# Minibinder mutations against a C-type lysozyme inhibitor domain-containing protein from Alteromonadales

Target sequence: MKVYLALIAILLSLTACSDLKTSTAYQCDDESVKLNIINNSEAELIFNNKVHVLNHEKSASGNKYISEEVLFWGKGKEAMLIIAGKKRQCTKV

Starting binder sequence: SIKALLKEIRRNIKKATQLVNRGESMMEKGLPALIPEMKRIAKEVDKILKKLKRLIKKAKASGKYPKRVAFQQQMINLLEKELAKIKAAAQ

This is the structural model for those sequences.
């Protein structure tokens, strides 16, 4: 009977994780990156424990999120990150 | 001032980006009737990129704001790559 209680607890944990659908994790070279969509115009990029507010530019070749020093360009499961002049290739986790 | 120069570069990068996005949308549709407009977009972006290359050279010479200047250079490089795709699609 104790196995059923463990299975129920695991199921409850899975439902709690579903609230992260506005947040997408990427691996960009050796760095973990998170993109949080705020609305149709804004996103937050979390990189090295810093938050970068980005503006959305819709494009036929994906979604571009841009600030004065950051580009995050997502296309499908792939993305390109340019920050501080360094370009990184990213893949959805 | 260097700050005014960086703002001018930013504005021109934004303008070129919006034109490239429009040209890429036309390229994806693949309609022959759009080729003349794609050529016009390509000419305008090429004009802006020539200006940006002059401005970024001045910004680099200042030695100030190296991370922002490096980012702007990478954006210019990306825009050149995207322009080449639009030109190839427009013949």

Every structure and every change in binding described here is a computed prediction, not a measurement.

## Opposite the target's E68 and A84 loops

Q: In round 1, what does R10K+K67L do to the starting binder?

A: The pair is predicted to weaken binding and is not kept. In the starting design, R10 on helix 1 forms a salt bridge with the target's E68, while K67 on helix 3 rests against the target's A84. One mutation preserves a positive charge and the other removes one. The variant cannot be placed reliably on the target, so its contacts offer no explanation.

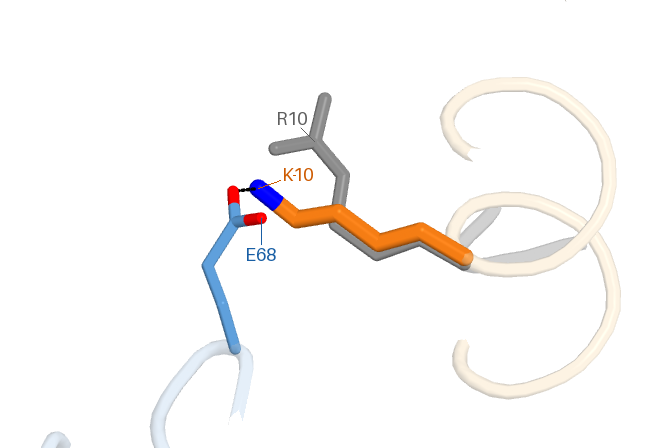
Binder mutation R10K beside target E68, with the old side chain in gray, the new one in orange and the target in blue. These views use one predicted model apiece and draw its polar contacts as dashes; the text follows the consensus of the predictions, so the two can differ.

Q: How does R10K+E82R fare in round 2?

A: It is predicted to be very damaging, so the starting design stays. Binder E82, on helix 3, lies against the target's W73, and arginine both lengthens that side chain and reverses its charge. Again there is no trustworthy model of the complex, and the effects of the two mutations cannot be separated.

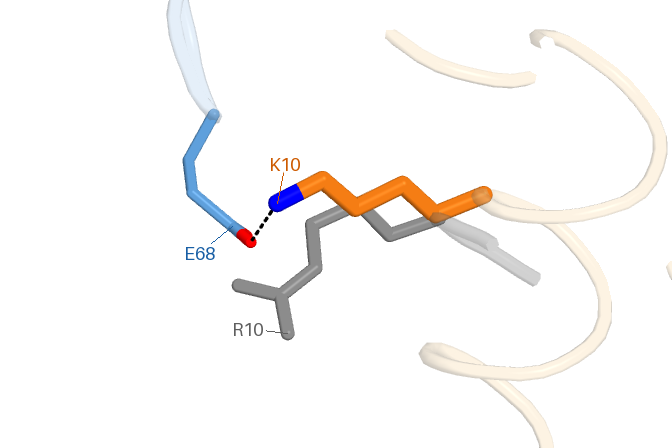
Binder mutation R10K, drawn with target E68.

Q: What comes of A70E in round 3?

A: The mutation is predicted to be neutral and is set aside. The alanine on helix 3 only grazes target A84 and G85, whereas glutamate settles against G85. Meanwhile binder K67 loses its contact with target A84, and binder Q74 loses its packing and hydrogen bond with target G85. The gain and the losses may cancel.

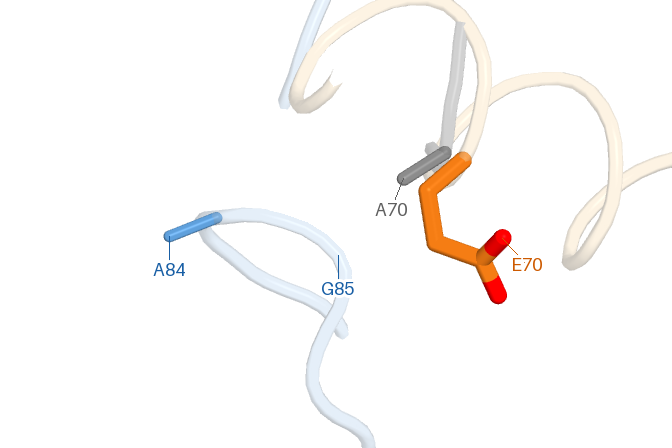
Binder mutation A70E, with target A84 and G85.

## Helix 3 and the target's strands

Q: Round 4 tries K81E. What is the effect?

A: K81E is expected to help, and the variant becomes the best design so far. The lysine has no lasting contact with the target, but glutamate forms a salt bridge with K87 on a target strand. Replacing a like charge with an opposite one probably explains the gain, which comes despite the loss of a hydrogen bond between binder E24 and target S59.

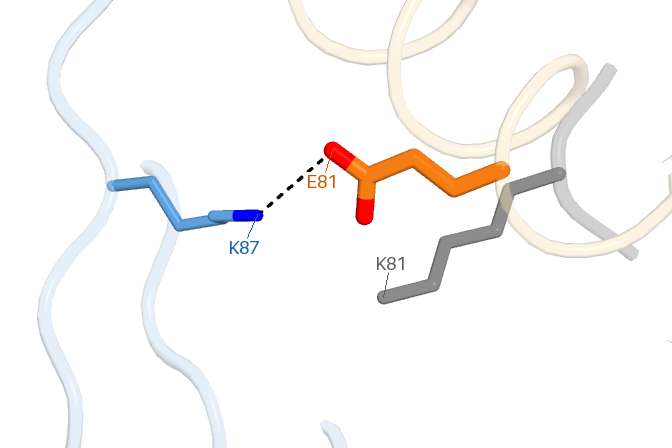
Binder mutation K81E, with target K87.

Q: What happens when round 5 adds M75L?

A: It is predicted to strengthen binding greatly, and it is carried forward with K81E. Methionine and leucine both sit against the target's L71, so the visible differences lie elsewhere. Binder F71, one helical turn away, gains packing with target I66 and A84 and a backbone-to-backbone hydrogen bond with A84, while binder N21 loses its hydrogen bond to target K64. The branched, less flexible leucine may let helix 3 seat better on this hydrophobic surface.

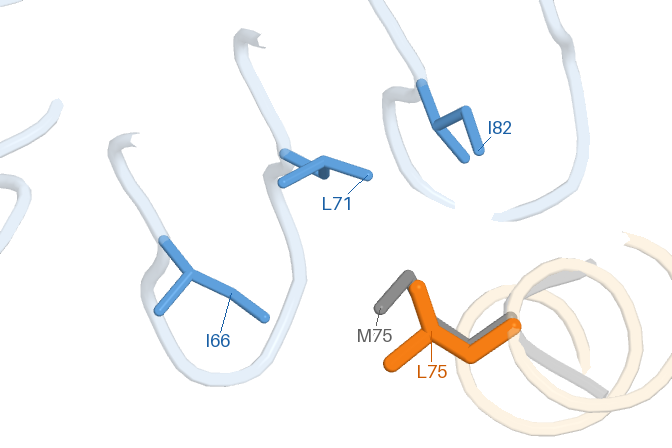
Binder mutation M75L, with target I66, L71 and I82.

## The target's acidic loop, E68 and E69

Q: How does R10K+K67R compare with the best design so far in round 6?

A: The pair is predicted to be beneficial, and both mutations join M75L+K81E. Binder K10 keeps the salt bridge that arginine makes with target E68. Binder R67 keeps the lysine's contact with target A84 and adds packing and a salt bridge with target E69. Arginine's longer reach and broad charged tip are a plausible source of the gain, although neither mutation is tested alone.

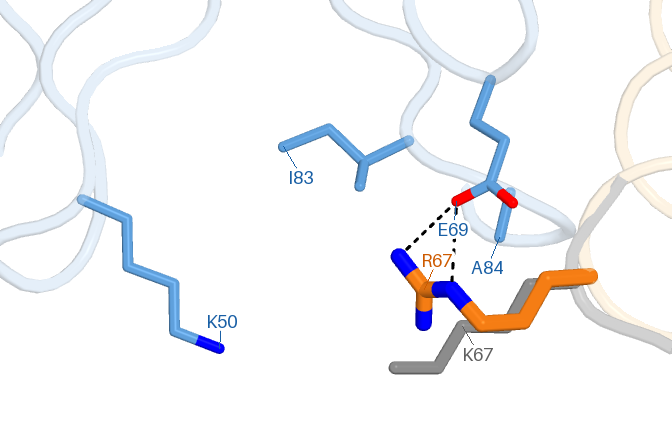
Binder mutation K67R, with target K50, E69, I83 and A84.

Q: What does R68N, at the next position on helix 3, do in round 7?

A: It is expected to hurt, so arginine stays. Binder R68 forms salt bridges with target E68 and E69 in the starting design, but only brushes them in the best design so far. Asparagine gains a hydrogen bond to the backbone of target E68 and gives up the positive charge. That charge may matter more, since it can attract an acidic loop without close contact.

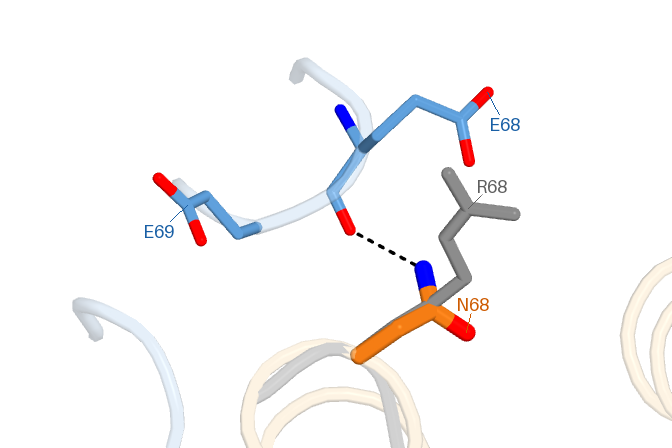
Binder mutation R68N, with target E68 and E69.

## Helices 1 and 3 across the target's loops

Q: Round 8 combines S25M+F71H. How does the design respond?

A: The combination is predicted to be highly deleterious and is dropped. On helix 1, methionine leans on target A60, which the serine hardly reaches. On helix 3, histidine hydrogen bonds to the backbone of target E69, but loses the phenylalanine's packing with target I66, E68 and L71 and its backbone hydrogen bond with A84. A smaller, more polar ring probably suits this patch poorly, though S25M could contribute.

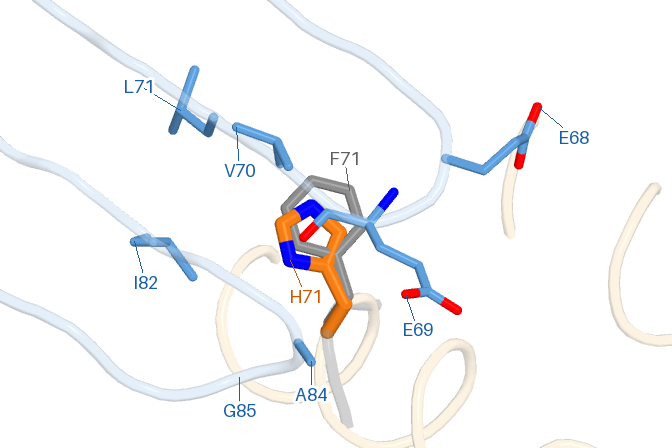
Binder mutation F71H, with target E68, E69, V70, L71, I82 and A84.

Q: What follows from N21D in round 9?

A: It is predicted to be tolerated, with no clear gain, and is not adopted. The asparagine on helix 1 hydrogen bonds to the backbone of target K58. Aspartate bonds to the backbone of A60 instead and lies against S59 and A60 in the same target loop, while binder R68 picks up packing with target E68. This looks like an exchange of similarly useful contacts.

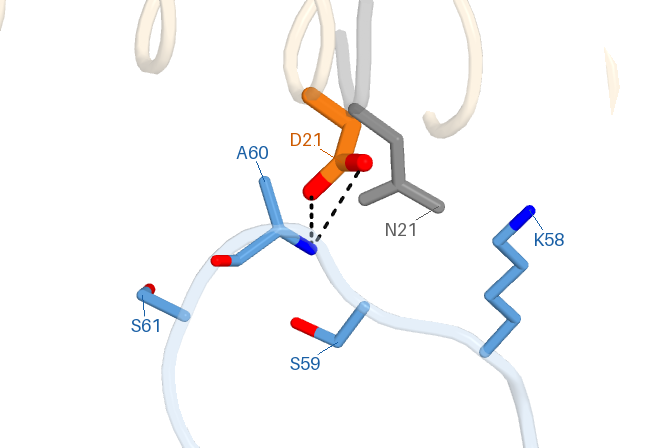
Binder mutation N21D, with target K58, S59, A60 and S61.

Q: What is the result of R68N+A70S in round 10?

A: Together they are predicted to weaken binding severely, and neither is kept. Both positions touch the target only lightly, before and after. The larger change is at target A84, which loses its packing with binder R67 and F71 and its backbone hydrogen bond with F71. R68N alone is predicted to cost less, which suggests that serine adds to the harm in this pairing, perhaps because it favors a helix less than alanine does.

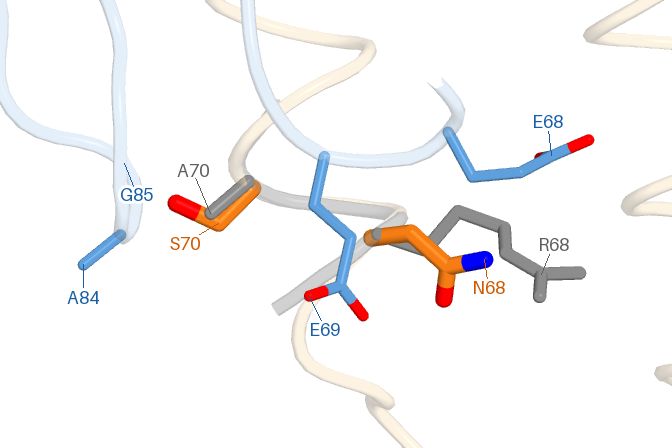
Binder mutations R68N+A70S, with target E68, E69, A84 and G85.

Q: How does E24L turn out in round 11?

A: The prediction is neutral, and the best design so far is unchanged. The glutamate on helix 1 skims target A60, while leucine makes fuller contact with it. An alanine in a loop offers little surface to bury, which may be why the hydrophobic contact brings no clear benefit.

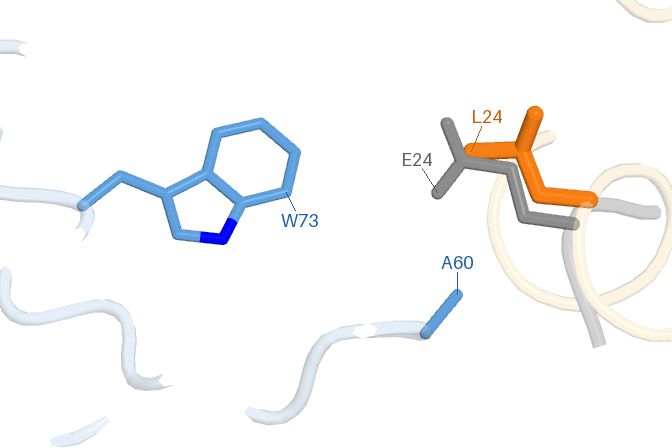
Binder mutation E24L, with target A60 and W73.

Q: Round 12 introduces Q74R on helix 3. What does it do?

A: It is expected to hurt a great deal, so glutamine stays. Both side chains rest on target I82 and G85 and hydrogen bond to the G85 backbone, so the contacts do not explain the result. Arginine's extra bulk, or its positive charge in the vicinity of target K87, is a possible cause.

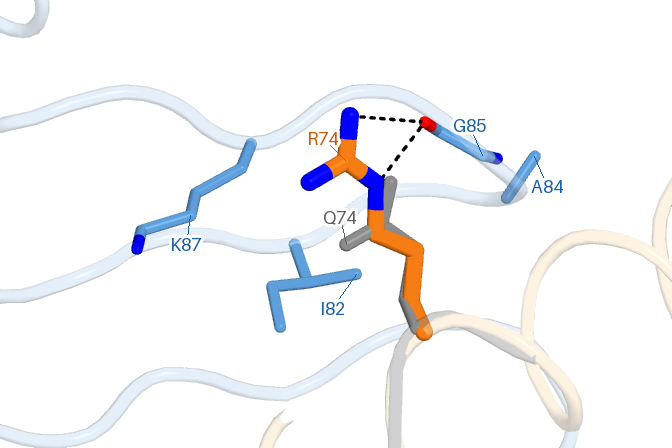
Binder mutation Q74R, with target I82, A84, G85 and K87.

Q: What about E24V+R68D in round 13?

A: This pair is predicted to be severely damaging and is discarded. Valine sits against target A60, much as leucine does in round 11. Aspartate scarcely meets target E68, but places a negative charge beside the acidic loop. Binder R67 loses its packing with target E69, and binder F71 loses its packing and hydrogen bond with target A84. Charge repulsion would fit the R68N result, although the valine's share is unknown.

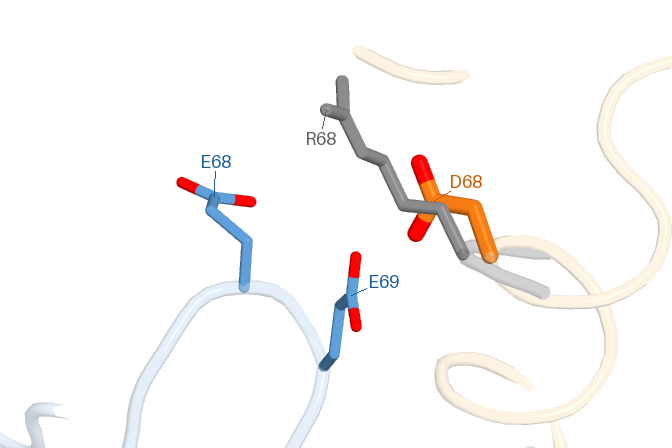
Binder mutation R68D, with target E68 and E69.

## Around binder positions 67 and 71

Q: In round 14, how does S25W+F71H fare?

A: It is predicted to weaken binding sharply and is not carried forward. Tryptophan puts a bulky ring where serine just reaches target A60, and histidine replaces the binder's extensively packed F71. No dependable bound arrangement emerges, so the new contacts are unknown. Sharing F71H with round 8 makes histidine the likelier cause, but both variants also enlarge position 25.

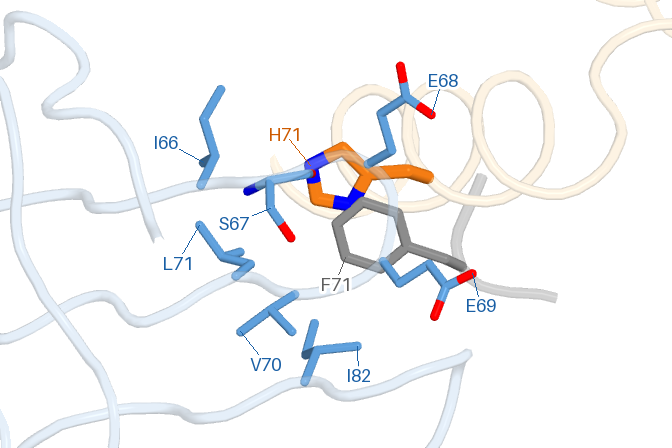
Binder mutation F71H, with target I66, E68, E69, V70, L71 and I82.

Q: What does E28D+R67P change in round 15?

A: The pair is predicted to be deleterious, so neither mutation stays. On helix 1, either acidic residue makes only glancing contact with target A60. Proline gives up the arginine's salt bridge with target E69 and its close packing with E69 and A84, and binder F71 loses its hold on A84 too. The missing charge and proline's constrained backbone are plausible causes, though R67P is not tested alone.

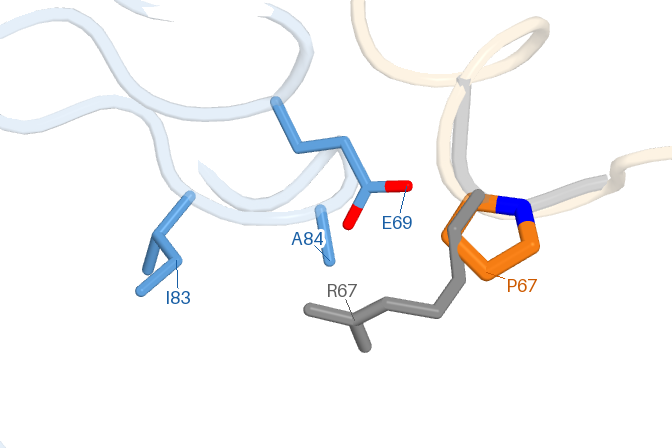
Binder mutation R67P, with target E69, I83 and A84.

Q: Round 16 tries F71V. What is the outcome?

A: F71V is predicted to be highly damaging, and phenylalanine is retained. Valine still meets target E69, V70 and L71, but no longer packs against I66, E68, I82 or A84, and the backbone hydrogen bond with A84 disappears. The binder also loses the R67 salt bridge and the hydrogen bonds from N21 and Q74. New contacts from binder E24 to target A60 and from binder R68 to target E68 apparently do not compensate. This single mutation suggests that the site needs a large side chain as well as a hydrophobic one.

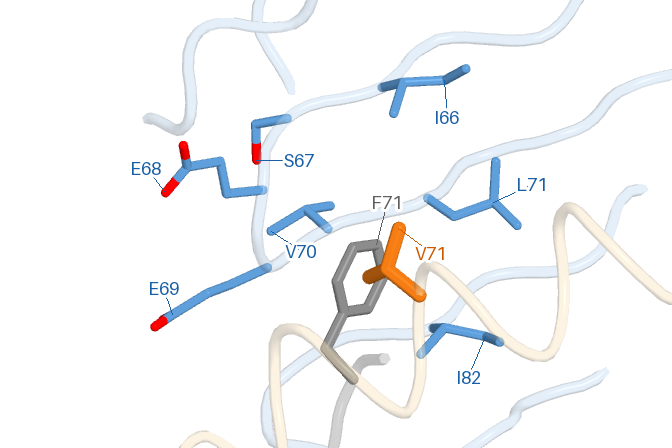
Binder mutation F71V, with target I66, E68, E69, V70, L71 and I82.

## The whole interface

The best design overall is R10K+K67R+M75L+K81E, from round 6. It is predicted to bind much more strongly than the start, and its interface is modelled with confidence.

Final binder sequence: SIKALLKEIKRNIKKATQLVNRGESMMEKGLPALIPEMKRIAKEVDKILKKLKRLIKKAKASGKYPRRVAFQQQLINLLEEELAKIKAAAQ

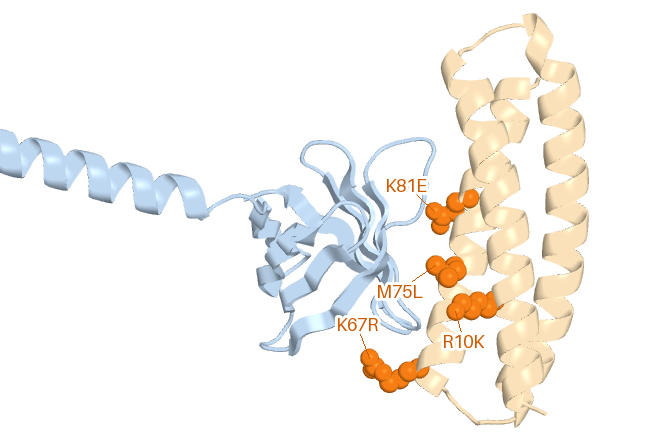
The final complex, with the target in pale blue, the binder in pale orange and the side chains that differ from the start as orange spheres.

Q: What does this target want from a binder?

A: The predictions favor an interface carried by helix 3, with a hydrophobic center and complementary charges on either side. Binder F71 supplies a large, nonpolar ring that reaches target I66, L71, I82 and A84. At binder position 75, leucine is strongly preferred to methionine against target L71, and at 74, glutamine is strongly preferred to arginine. Binder L78 covers target W73 and M80 but is never varied, and binder E82 also lies against W73.

Near target E68 and E69, the predictions favor positive binder residues: R67, R68 and a lysine or arginine at position 10. Opposite target K87, they favor glutamate at binder position 81. Binder K85 remains close to the like-charged target K75, an untested pairing. Helix 1 accepts N21D and E24L without a clear predicted gain.

The predictions argue against shrinking F71, placing arginine at 74 or removing the positive charge at 68. Evidence from paired mutations also disfavors histidine at 71, leucine or proline at 67, serine at 70 and arginine at 82. Several disfavored variants loosen the contact between binder F71 and target A84 without mutating F71, so the predictions favor changes that leave that contact intact.